User: The target is a peptidase from Caudoviricetes, the tailed bacteriophages, and the binder is a nanobody.

Target sequence: MRKLEIESLEELEAIFREKTVDMTDNIREGIEEAMKNKKKTAILFEIFMDGMDTSFEISLASKEWITALENCLKHYGEWEMSDEAIDTYLLIKELKSKKL

Starting nanobody: QVQLQESGGGLVQAGGSLRLSCAASGSIDSNDAMGWYRQAPGKQRELVAHSIAGGLLLYADSVKGRFTISRDNAKNTVYLQMNSLKPEDTAVYYCNAIISGRGGDLEDYWGQGTQVTVSS

Predicted structure:
């Protein structure tokens, strides 16, 4: 689980709207870890926000994992990151095969 | 441009449940983030739970496991299911939306707020 320090929710939203390699890696790795541990939710980030007394947790429910990984796969393909694309494809294949 | 209308607040005993709703109208789409803040008397407004880009959900540690945010995209409505309520949850709850403006800048919109009072 990655830790992020931010000033506001708007900053956080902007970070996730910008598709970067680091964020794409974190999402893929977080889902992979949740799959290995047989969880129904991938816990991706702990957030520390300026002026807040509490921390926050960012998560992704298992119903969203295939869609999220398909987005990761698209981005890795556009960036020509073949190893990460193959890893992502294998995760998608594993998720789709669990219903058999 | 965007109007937010909260409903569902009220008075409830500790341990009880409430469900808040926020209907959005105007220039909003299913990818725009929606969520909830709260403000207790004498305190700063604090983030409770929010959707963010990519299907991600954010929860304050003080409410995770008790509160669940969900969204009905067909109705542009966000919900906050609040279970196991505590007196410390007493606050005005505000709906928030974060909308992309022209030029890619993000803009905040706020509802008028709905009172939640949890008695011991």
């Amino acid at each position: 689980m990655r830790k992020l320090e931010i000033e506001s929710l708007e900053e956080l939203e902007a970070i996730f709207r910008e598709k970067t390699v680091d964020m794409t890696d974190n999402i893929r790795e977080g889902i992979e870890e949740a799959m290995k541990n047989k969880k129904k939710t991938a816990i991706l980030f702990e957030i520390f926000m300026d002026g807040m007394d509490t921390s926050f947790e960012i998560s992704l429910a298992s119903k969203e994992w295939i869609t999220a990984l398909e987005n990761c796969l698209k981005h890795y393909g556009e960036w020509e990151m073949s190893d990460e694309a193959i890893d992502t494809y294998l995760l998608i294949k594993e998720l789709k095969s669990k219903k058999l | 441009q965007v109007q937010l209308q909260e409903s569902g607040g009220g008075l409830v005993q500790a341990g009880g449940s409430l469900r808040l709703s926020c209907a959005a109208s105007g220039s909003i789409d299913s990818n725009d983030a929606m969520g909830w803040y709260r403000q207790a008397p004498g305190k700063q407004r604090e983030l409770v739970a929010h959707s963010i880009a990519g299907g991600l959900l954010l929860y304050a540690d003080s409410v995770k496991g008790r509160f669940t945010i969900s969204r009905d995209n067909a109705k542009n409505t966000v919900y906050l299911q609040m279970n196991s309520l505590k007196p410390e949850d007493t606050a005005v709850y505000y709906c928030n939306a974060i909308i992309s403006g022209r030029g890619g800048d993000l803009e905040d919109y706020w509802g008028q707020g709905t009172q939640v009072t949890v008695s011991s």

What is the site like?

Model: All structures and binding effects here are computed predictions, not measurements. Numbering is sequential along each chain, without an antibody scheme. A target helix presents L9, E10, E13, F16 and R17 beside a strand running from S55 to L60. The nanobody's CDR2 pairs with that strand and packs against the helix, which CDR1 and CDR3 also reach.

User: What does A53N/Y59W do? Binder A53 hydrogen-bonds through its backbone to target E13 and touches F16 and R17, while binder Y59 pairs backbones with target E57.

Model: The mutant is predicted to bind much more weakly, so the start remains the running best. It has no reliable placement on the target, leaving no contacts to explain the loss.

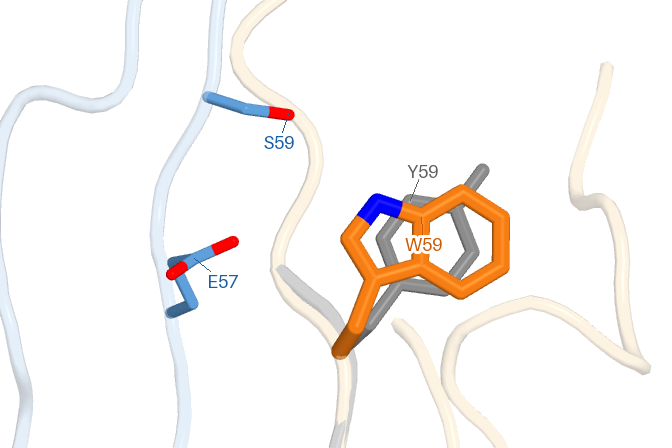
Y59W near target E57 and S59, with the old side chain gray, the new one orange and target residues blue. In every panel, a dashed line is a polar contact in that particular model; the text follows the consensus of the predictions, so the two can differ.

User: And D29A/L56M? Binder D29 has no stable contact, and L56 rests against target F16, I58 and L60.

Model: Predicted affinity increases, making this the running best. Binder A29 still lacks a partner, while M56 touches target F16, L44 and I58. Flexible methionine may fit this hydrophobic patch better, though its effect is not isolated.

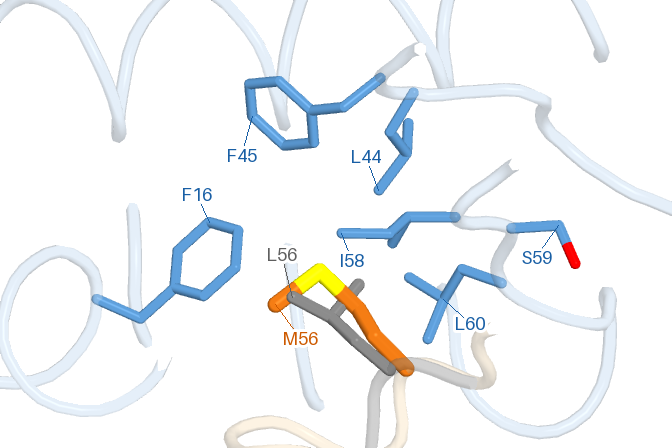
L56M among target F16, L44, I58 and L60.

User: What about G54R/L58I? Binder G54 grazes target L60, and L58 lies against target F56 and I58.

Model: It is far inferior to the running best by the score. Binder R54 hydrogen-bonds to the backbone of target F16, and the isoleucine keeps leucine's partners. Those contacts don't explain the drop, but losing glycine or adding a beta branch might strain CDR2.

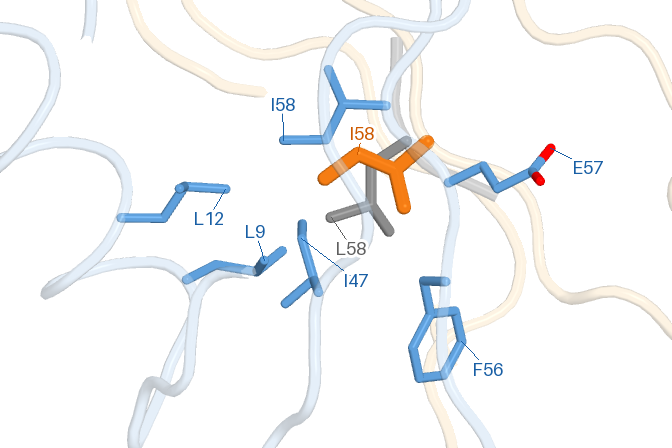
L58I beside target F56 and I58.

User: How does G54N/S100R fare? Binder G54 skims target L60, and S100 hydrogen-bonds to target R17.

Model: It is expected to be a weaker binder. Binder N54 only brushes target K19, L60 and N71, while R100 sits near target R17. Trading a hydrogen bond for repulsion between positive charges is a plausible cost.

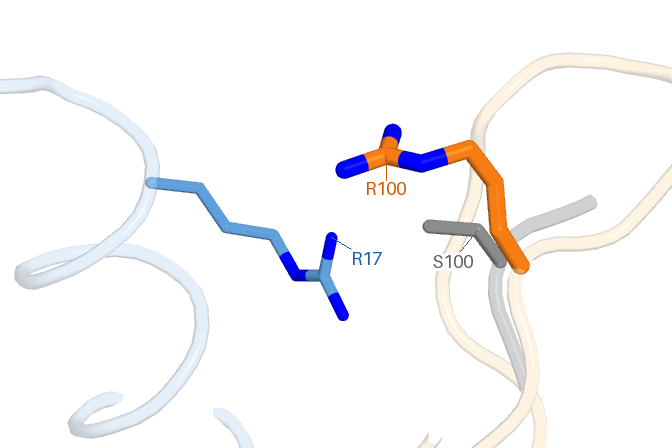
S100R next to target R17.

User: Consider L57E/L106I. Binder L57 pairs backbones with target S59, and L106 covers target E10, E13 and R17.

Model: The pair is predicted to diminish binding. The backbone pairing survives, but binder I106 retains only target E10, and binder S100 loses its hydrogen bond. Reduced helix coverage may matter, as may adding negative charge near an acidic target.

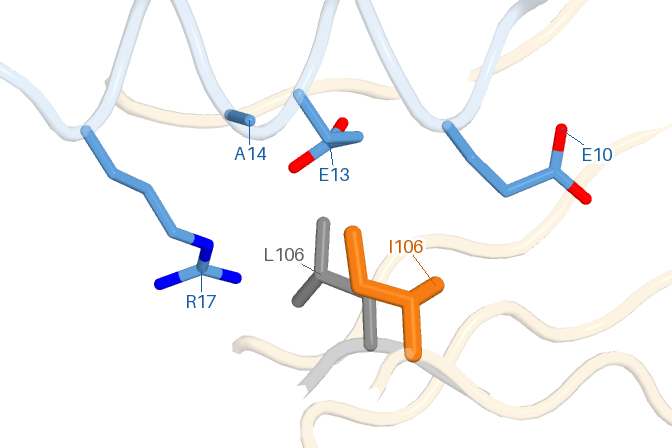
L106I facing target E10, E13, A14 and R17.

User: What happens with D32E/Y59F? Binder D32 now just brushes target R17, and Y59 has its backbone bond to target E57.

Model: Predicted affinity decreases. Binder E32 has no lasting contact, F59 keeps the backbone bond, and L106 leaves target E13. Looser contact with the helix could contribute, but the cause is unclear.

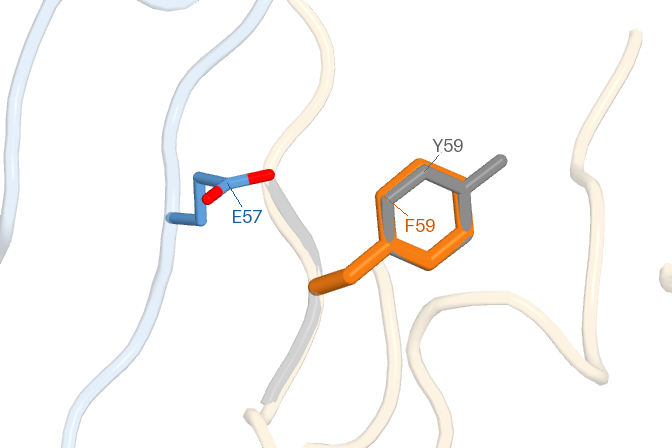
Y59F beside target E57.

User: And G55R/D108E? Binder G55 lightly touches target L60 and E64, while D108 presses against the similarly charged target E10.

Model: This mutant is expected to be a much weaker binder. Binder R55 meets target L60 and forms a salt bridge with E64, but E108 still faces target E10, and binder Y59 loses its backbone bond. The salt bridge apparently cannot make up for disturbed strand pairing.

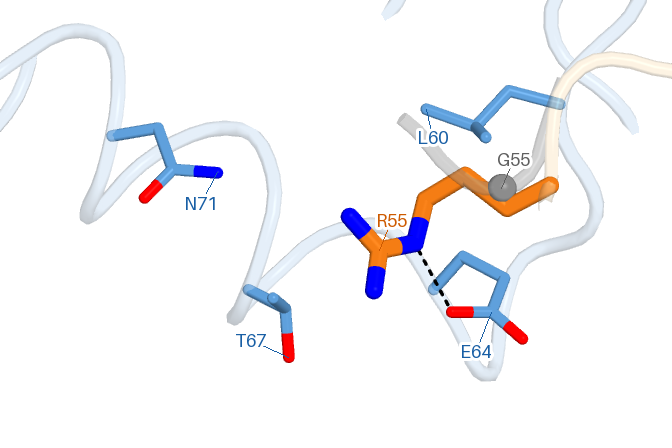
G55R with target L60, E64, T67 and N71.

User: What of A53P/L58M? Binder A53 bonds through its backbone to target E13, and L58 contacts target F56 and I58.

Model: It is inferior by the score. Binder M58 adds target L12 and I47, while P53 touches target E13 without the hydrogen bond. Proline has no backbone NH to donate, which may outweigh the extra packing.

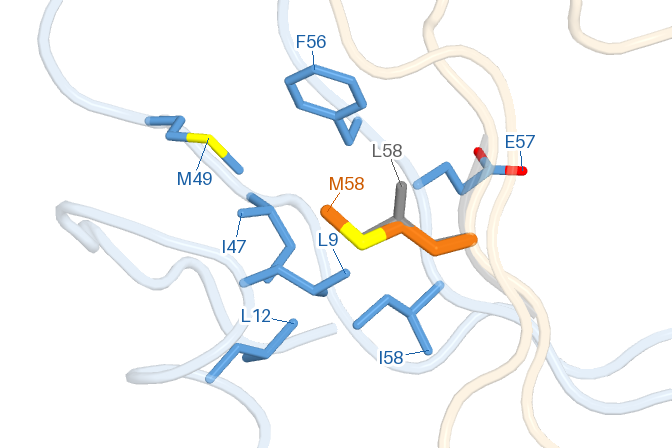
L58M among target L12, I47, F56 and I58.

User: How about L58K/S100G? Binder L58 sits on target F56 and I58, and S100 bonds to target R17.

Model: Predicted affinity decreases sharply. The nanobody docks differently, with K58 forming salt bridges to target E32 and D87 and touching L90, and binder G100 grazing target S82. The original hydrophobic patch probably cannot accommodate a charge.

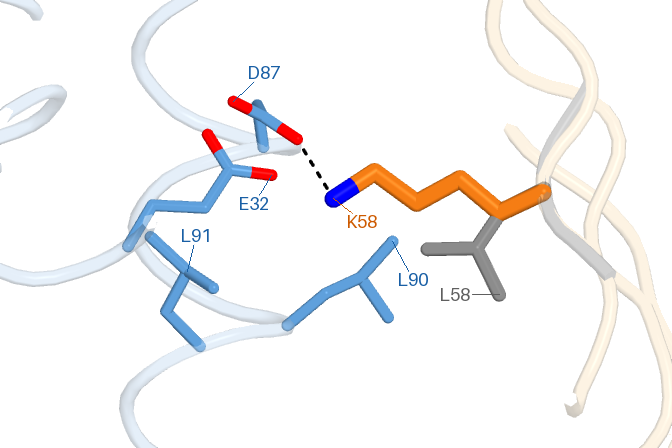
L58K near target E32, D87 and L90, with the old binder laid onto the new pose.

User: What does I52L/L106M give? Binder I52 touches target E13, F16 and I58, and L106 touches target E10, E13 and R17.

Model: Predicted affinity is about the same, so neither substitution is kept. Binder L52 gives up target F16, and M106 gives up target E13. These similar hydrophobic side chains seem to preserve enough packing.

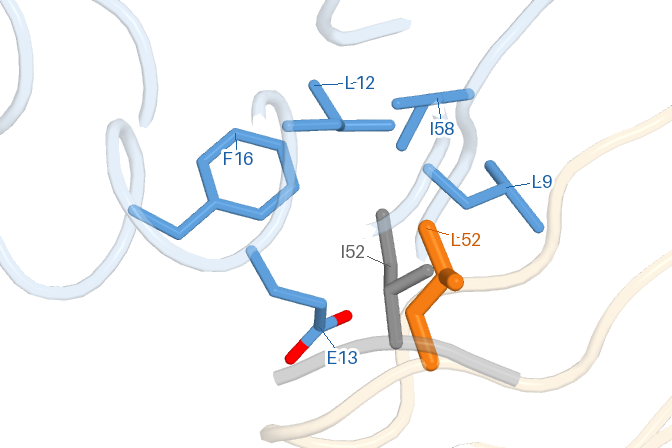
I52L with target E13, F16 and I58.

User: And G54L/L57V? Binder G54 has glancing contact with target L60, and L57 pairs with target S59.

Model: The mutant is predicted to bind more weakly. Binder L54 reaches target N71, and V57 holds the backbone bond. All three mutants replacing G54 lose ground, suggesting that the loop prefers glycine, although each carries a second substitution.

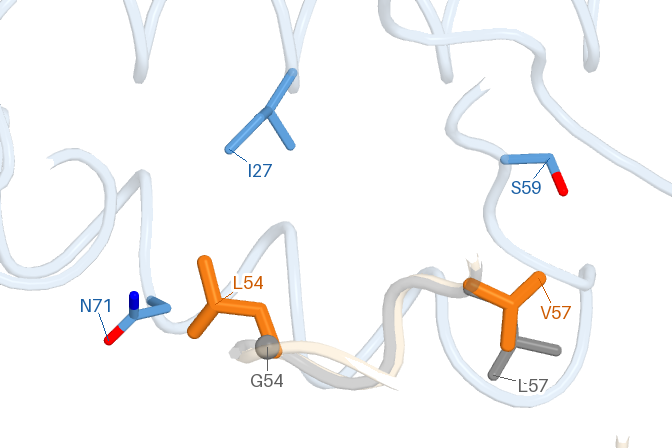
G54L/L57V with target I27, S59 and N71.

User: What about S51T/G55S? Binder S51 scarcely meets target E13, and G55 skims target L60 and E64.

Model: It is roughly level by the score, and the running best stands. Binder T51 has no stable partner, while S55 rests against target E64. Small changes seem tolerable at these peripheral positions.

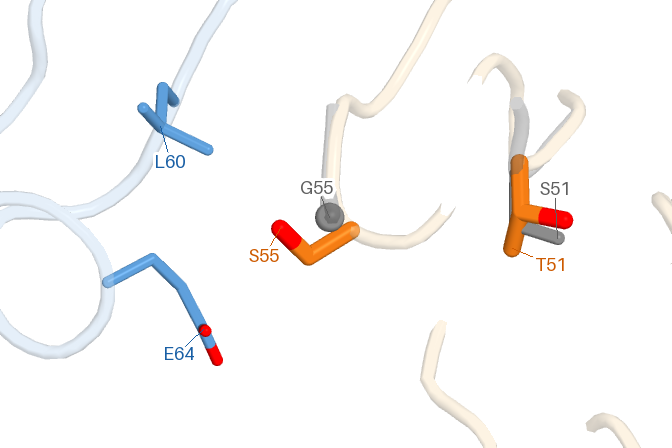
S51T/G55S with target L60 and E64.

User: How does Y59W/L106Q compare? Binder Y59 pairs with target E57, and L106 lies across target E10, E13 and R17.

Model: These substitutions are predicted to diminish binding. Binder W59 maintains the backbone bond, but Q106 only grazes the helix. Polar glutamine may cover the carbon stems of those charged side chains less well than leucine.

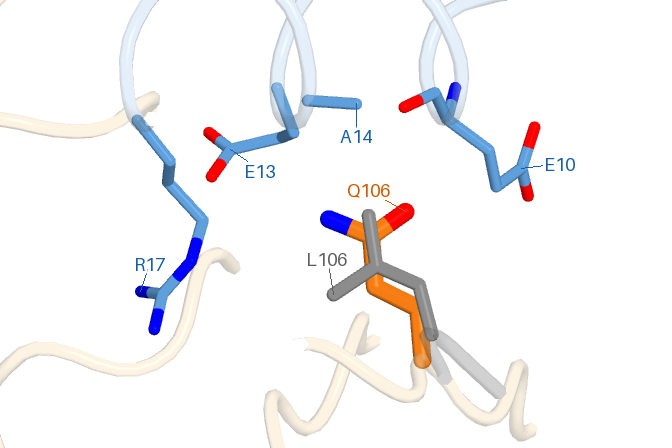
L106Q opposite target E10, E13, A14 and R17.

User: Take I98L/S100L. Binder I98 contacts target L9 and E10, and S100 hydrogen-bonds to target R17.

Model: Expected binding is essentially unchanged, and the mutant is not carried forward. Binder L98 keeps both partners, while L100 leans on target R17. That packing may compensate for the lost hydrogen bond.

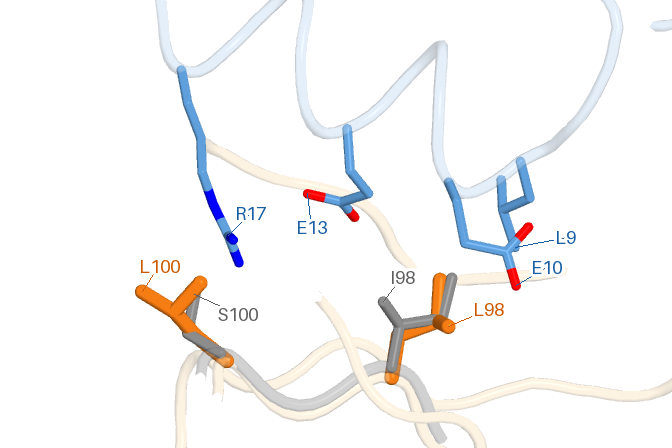
I98L/S100L along target L9, E10, E13 and R17.

User: And I52K/L57E? Binder I52 nestles against target E13, F16 and I58, and L57 pairs with target S59.

Model: It is predicted to bind far more weakly. No dependable pose emerges, so any explanation is tentative, but burying lysine beside target F16 and I58 is probably costly. L57E, present in an earlier losing mutant, may also contribute.

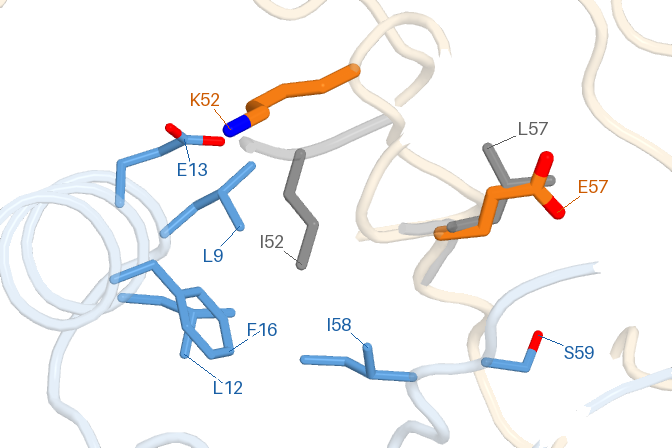
I52K/L57E laid onto the earlier design's pose, near target E13, F16, I58 and S59.

User: What comes of A53M/D108N? Binder A53 has its backbone bond to target E13, and D108 lies against the acidic target E10.

Model: The pair is predicted to boost binding and joins D29A/L56M in the running best. Binder M53 keeps the bond and packs against target E13, F16 and R17, while N108 hydrogen-bonds to target E10. Added packing and relief of charge repulsion could both help.

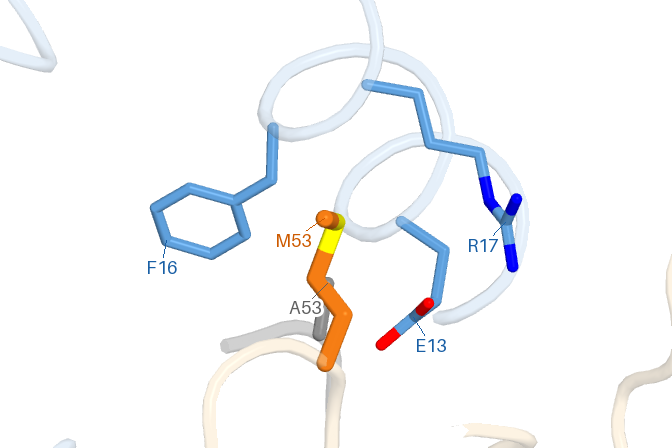
A53M beside target E13, F16 and R17.

User: How about M56I/I98M? Binder M56 touches target F16, L44 and I58, and I98 touches target L9 and E10.

Model: Against the new running best, predicted affinity decreases greatly. Binder M98 adds target E13, but I56 retains only target F16, and binder M53 loses its backbone bond. Shorter, beta-branched isoleucine may be unable to span the patch.

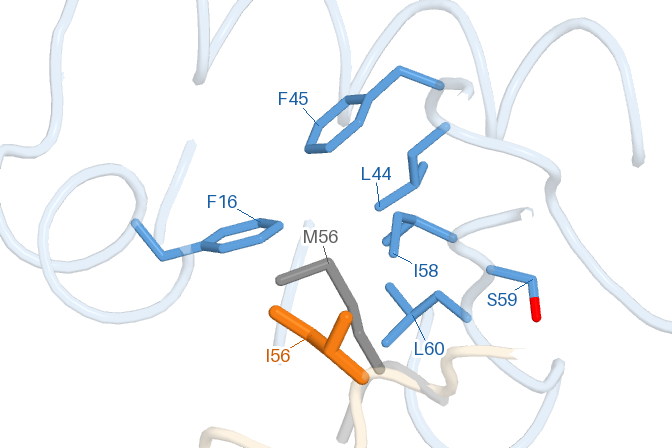
M56I among target F16, L44, I58 and L60.

User: And I52L/Y59V? Binder I52 meets target E13, F16 and I58, and Y59 pairs backbones with target E57.

Model: This mutant is predicted to bind more tightly and becomes the running best. Binder L52 exchanges target F16 for L9, and V59 preserves the pairing. In the framework, L47 gains target L9 and S62 gains target T54. Valine's preference for strands may help, since I52L/L106M is neutral, but the backgrounds differ and neither substitution is isolated.

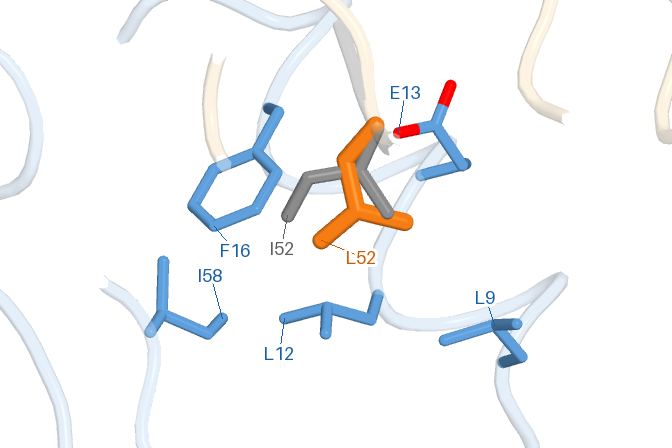
I52L with target L9, E13, F16 and I58.

User: What does G55M/L106Y do? Binder G55 brushes target S59, L60 and E64, and L106 covers target E10, E13, A14 and R17.

Model: It is inferior by the score. Binder M55 rests on target L60 and E64, and Y106 hydrogen-bonds to the backbone of target A14 but leaves R17. Binder L52 also trades target E13 and I58 for L12 and F16, so the added bulk may shift the central packing.

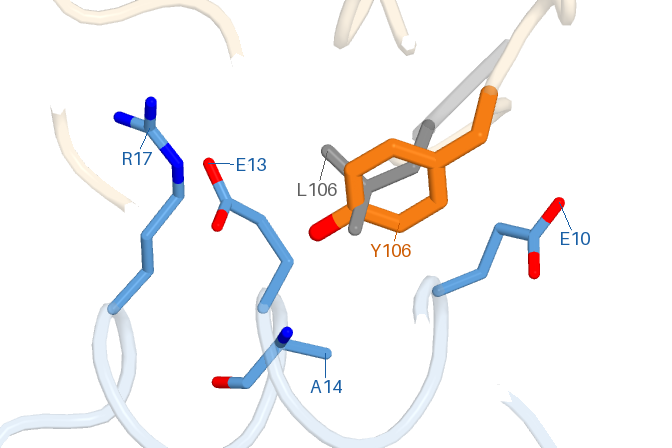
L106Y facing target E10, E13, A14 and R17.

User: Which design is best overall?

Model: The nanobody carrying D29A/I52L/A53M/L56M/Y59V/D108N is expected to be a much stronger binder than the start, and its interface is modelled with confidence.

Final sequence: QVQLQESGGGLVQAGGSLRLSCAASGSIASNDAMGWYRQAPGKQRELVAHSLMGGMLLVADSVKGRFTISRDNAKNTVYLQMNSLKPEDTAVYYCNAIISGRGGDLENYWGQGTQVTVSS

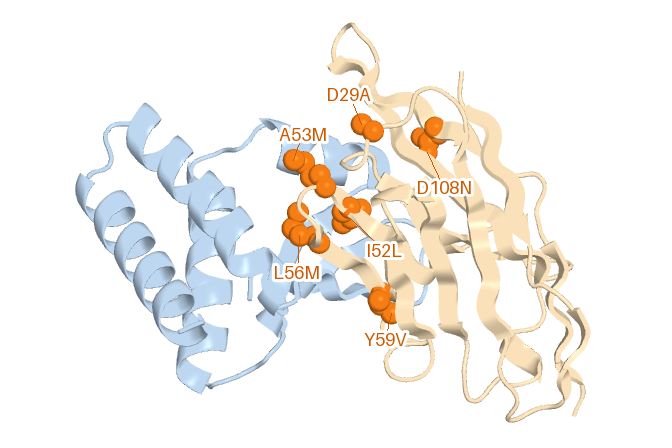
The final complex, with the target pale blue, the binder pale orange and side chains that differ from the start as orange spheres.

User: What does this target want from a binder?

Model: The predictions favor a hydrophobic CDR2, with L52, M53, M56 and L58 covering target L9, F16, L44, F56 and I58, supported by framework L47. Binder positions 57 and 59 pair backbones with the target strand, with leucine and valine in the best design, while framework K64 forms a salt bridge to target E57. Along the helix, the predictions favor a free backbone NH at binder position 53, leucine or perhaps methionine at 106, and a neutral hydrogen-bonding residue at 108.

They disfavor lysine at binder positions 52 or 58, isoleucine at 56 or 58, replacing G54, bulk at 55, and positive charge facing target R17. Because the substitutions come in pairs, each of these preferences remains an inference.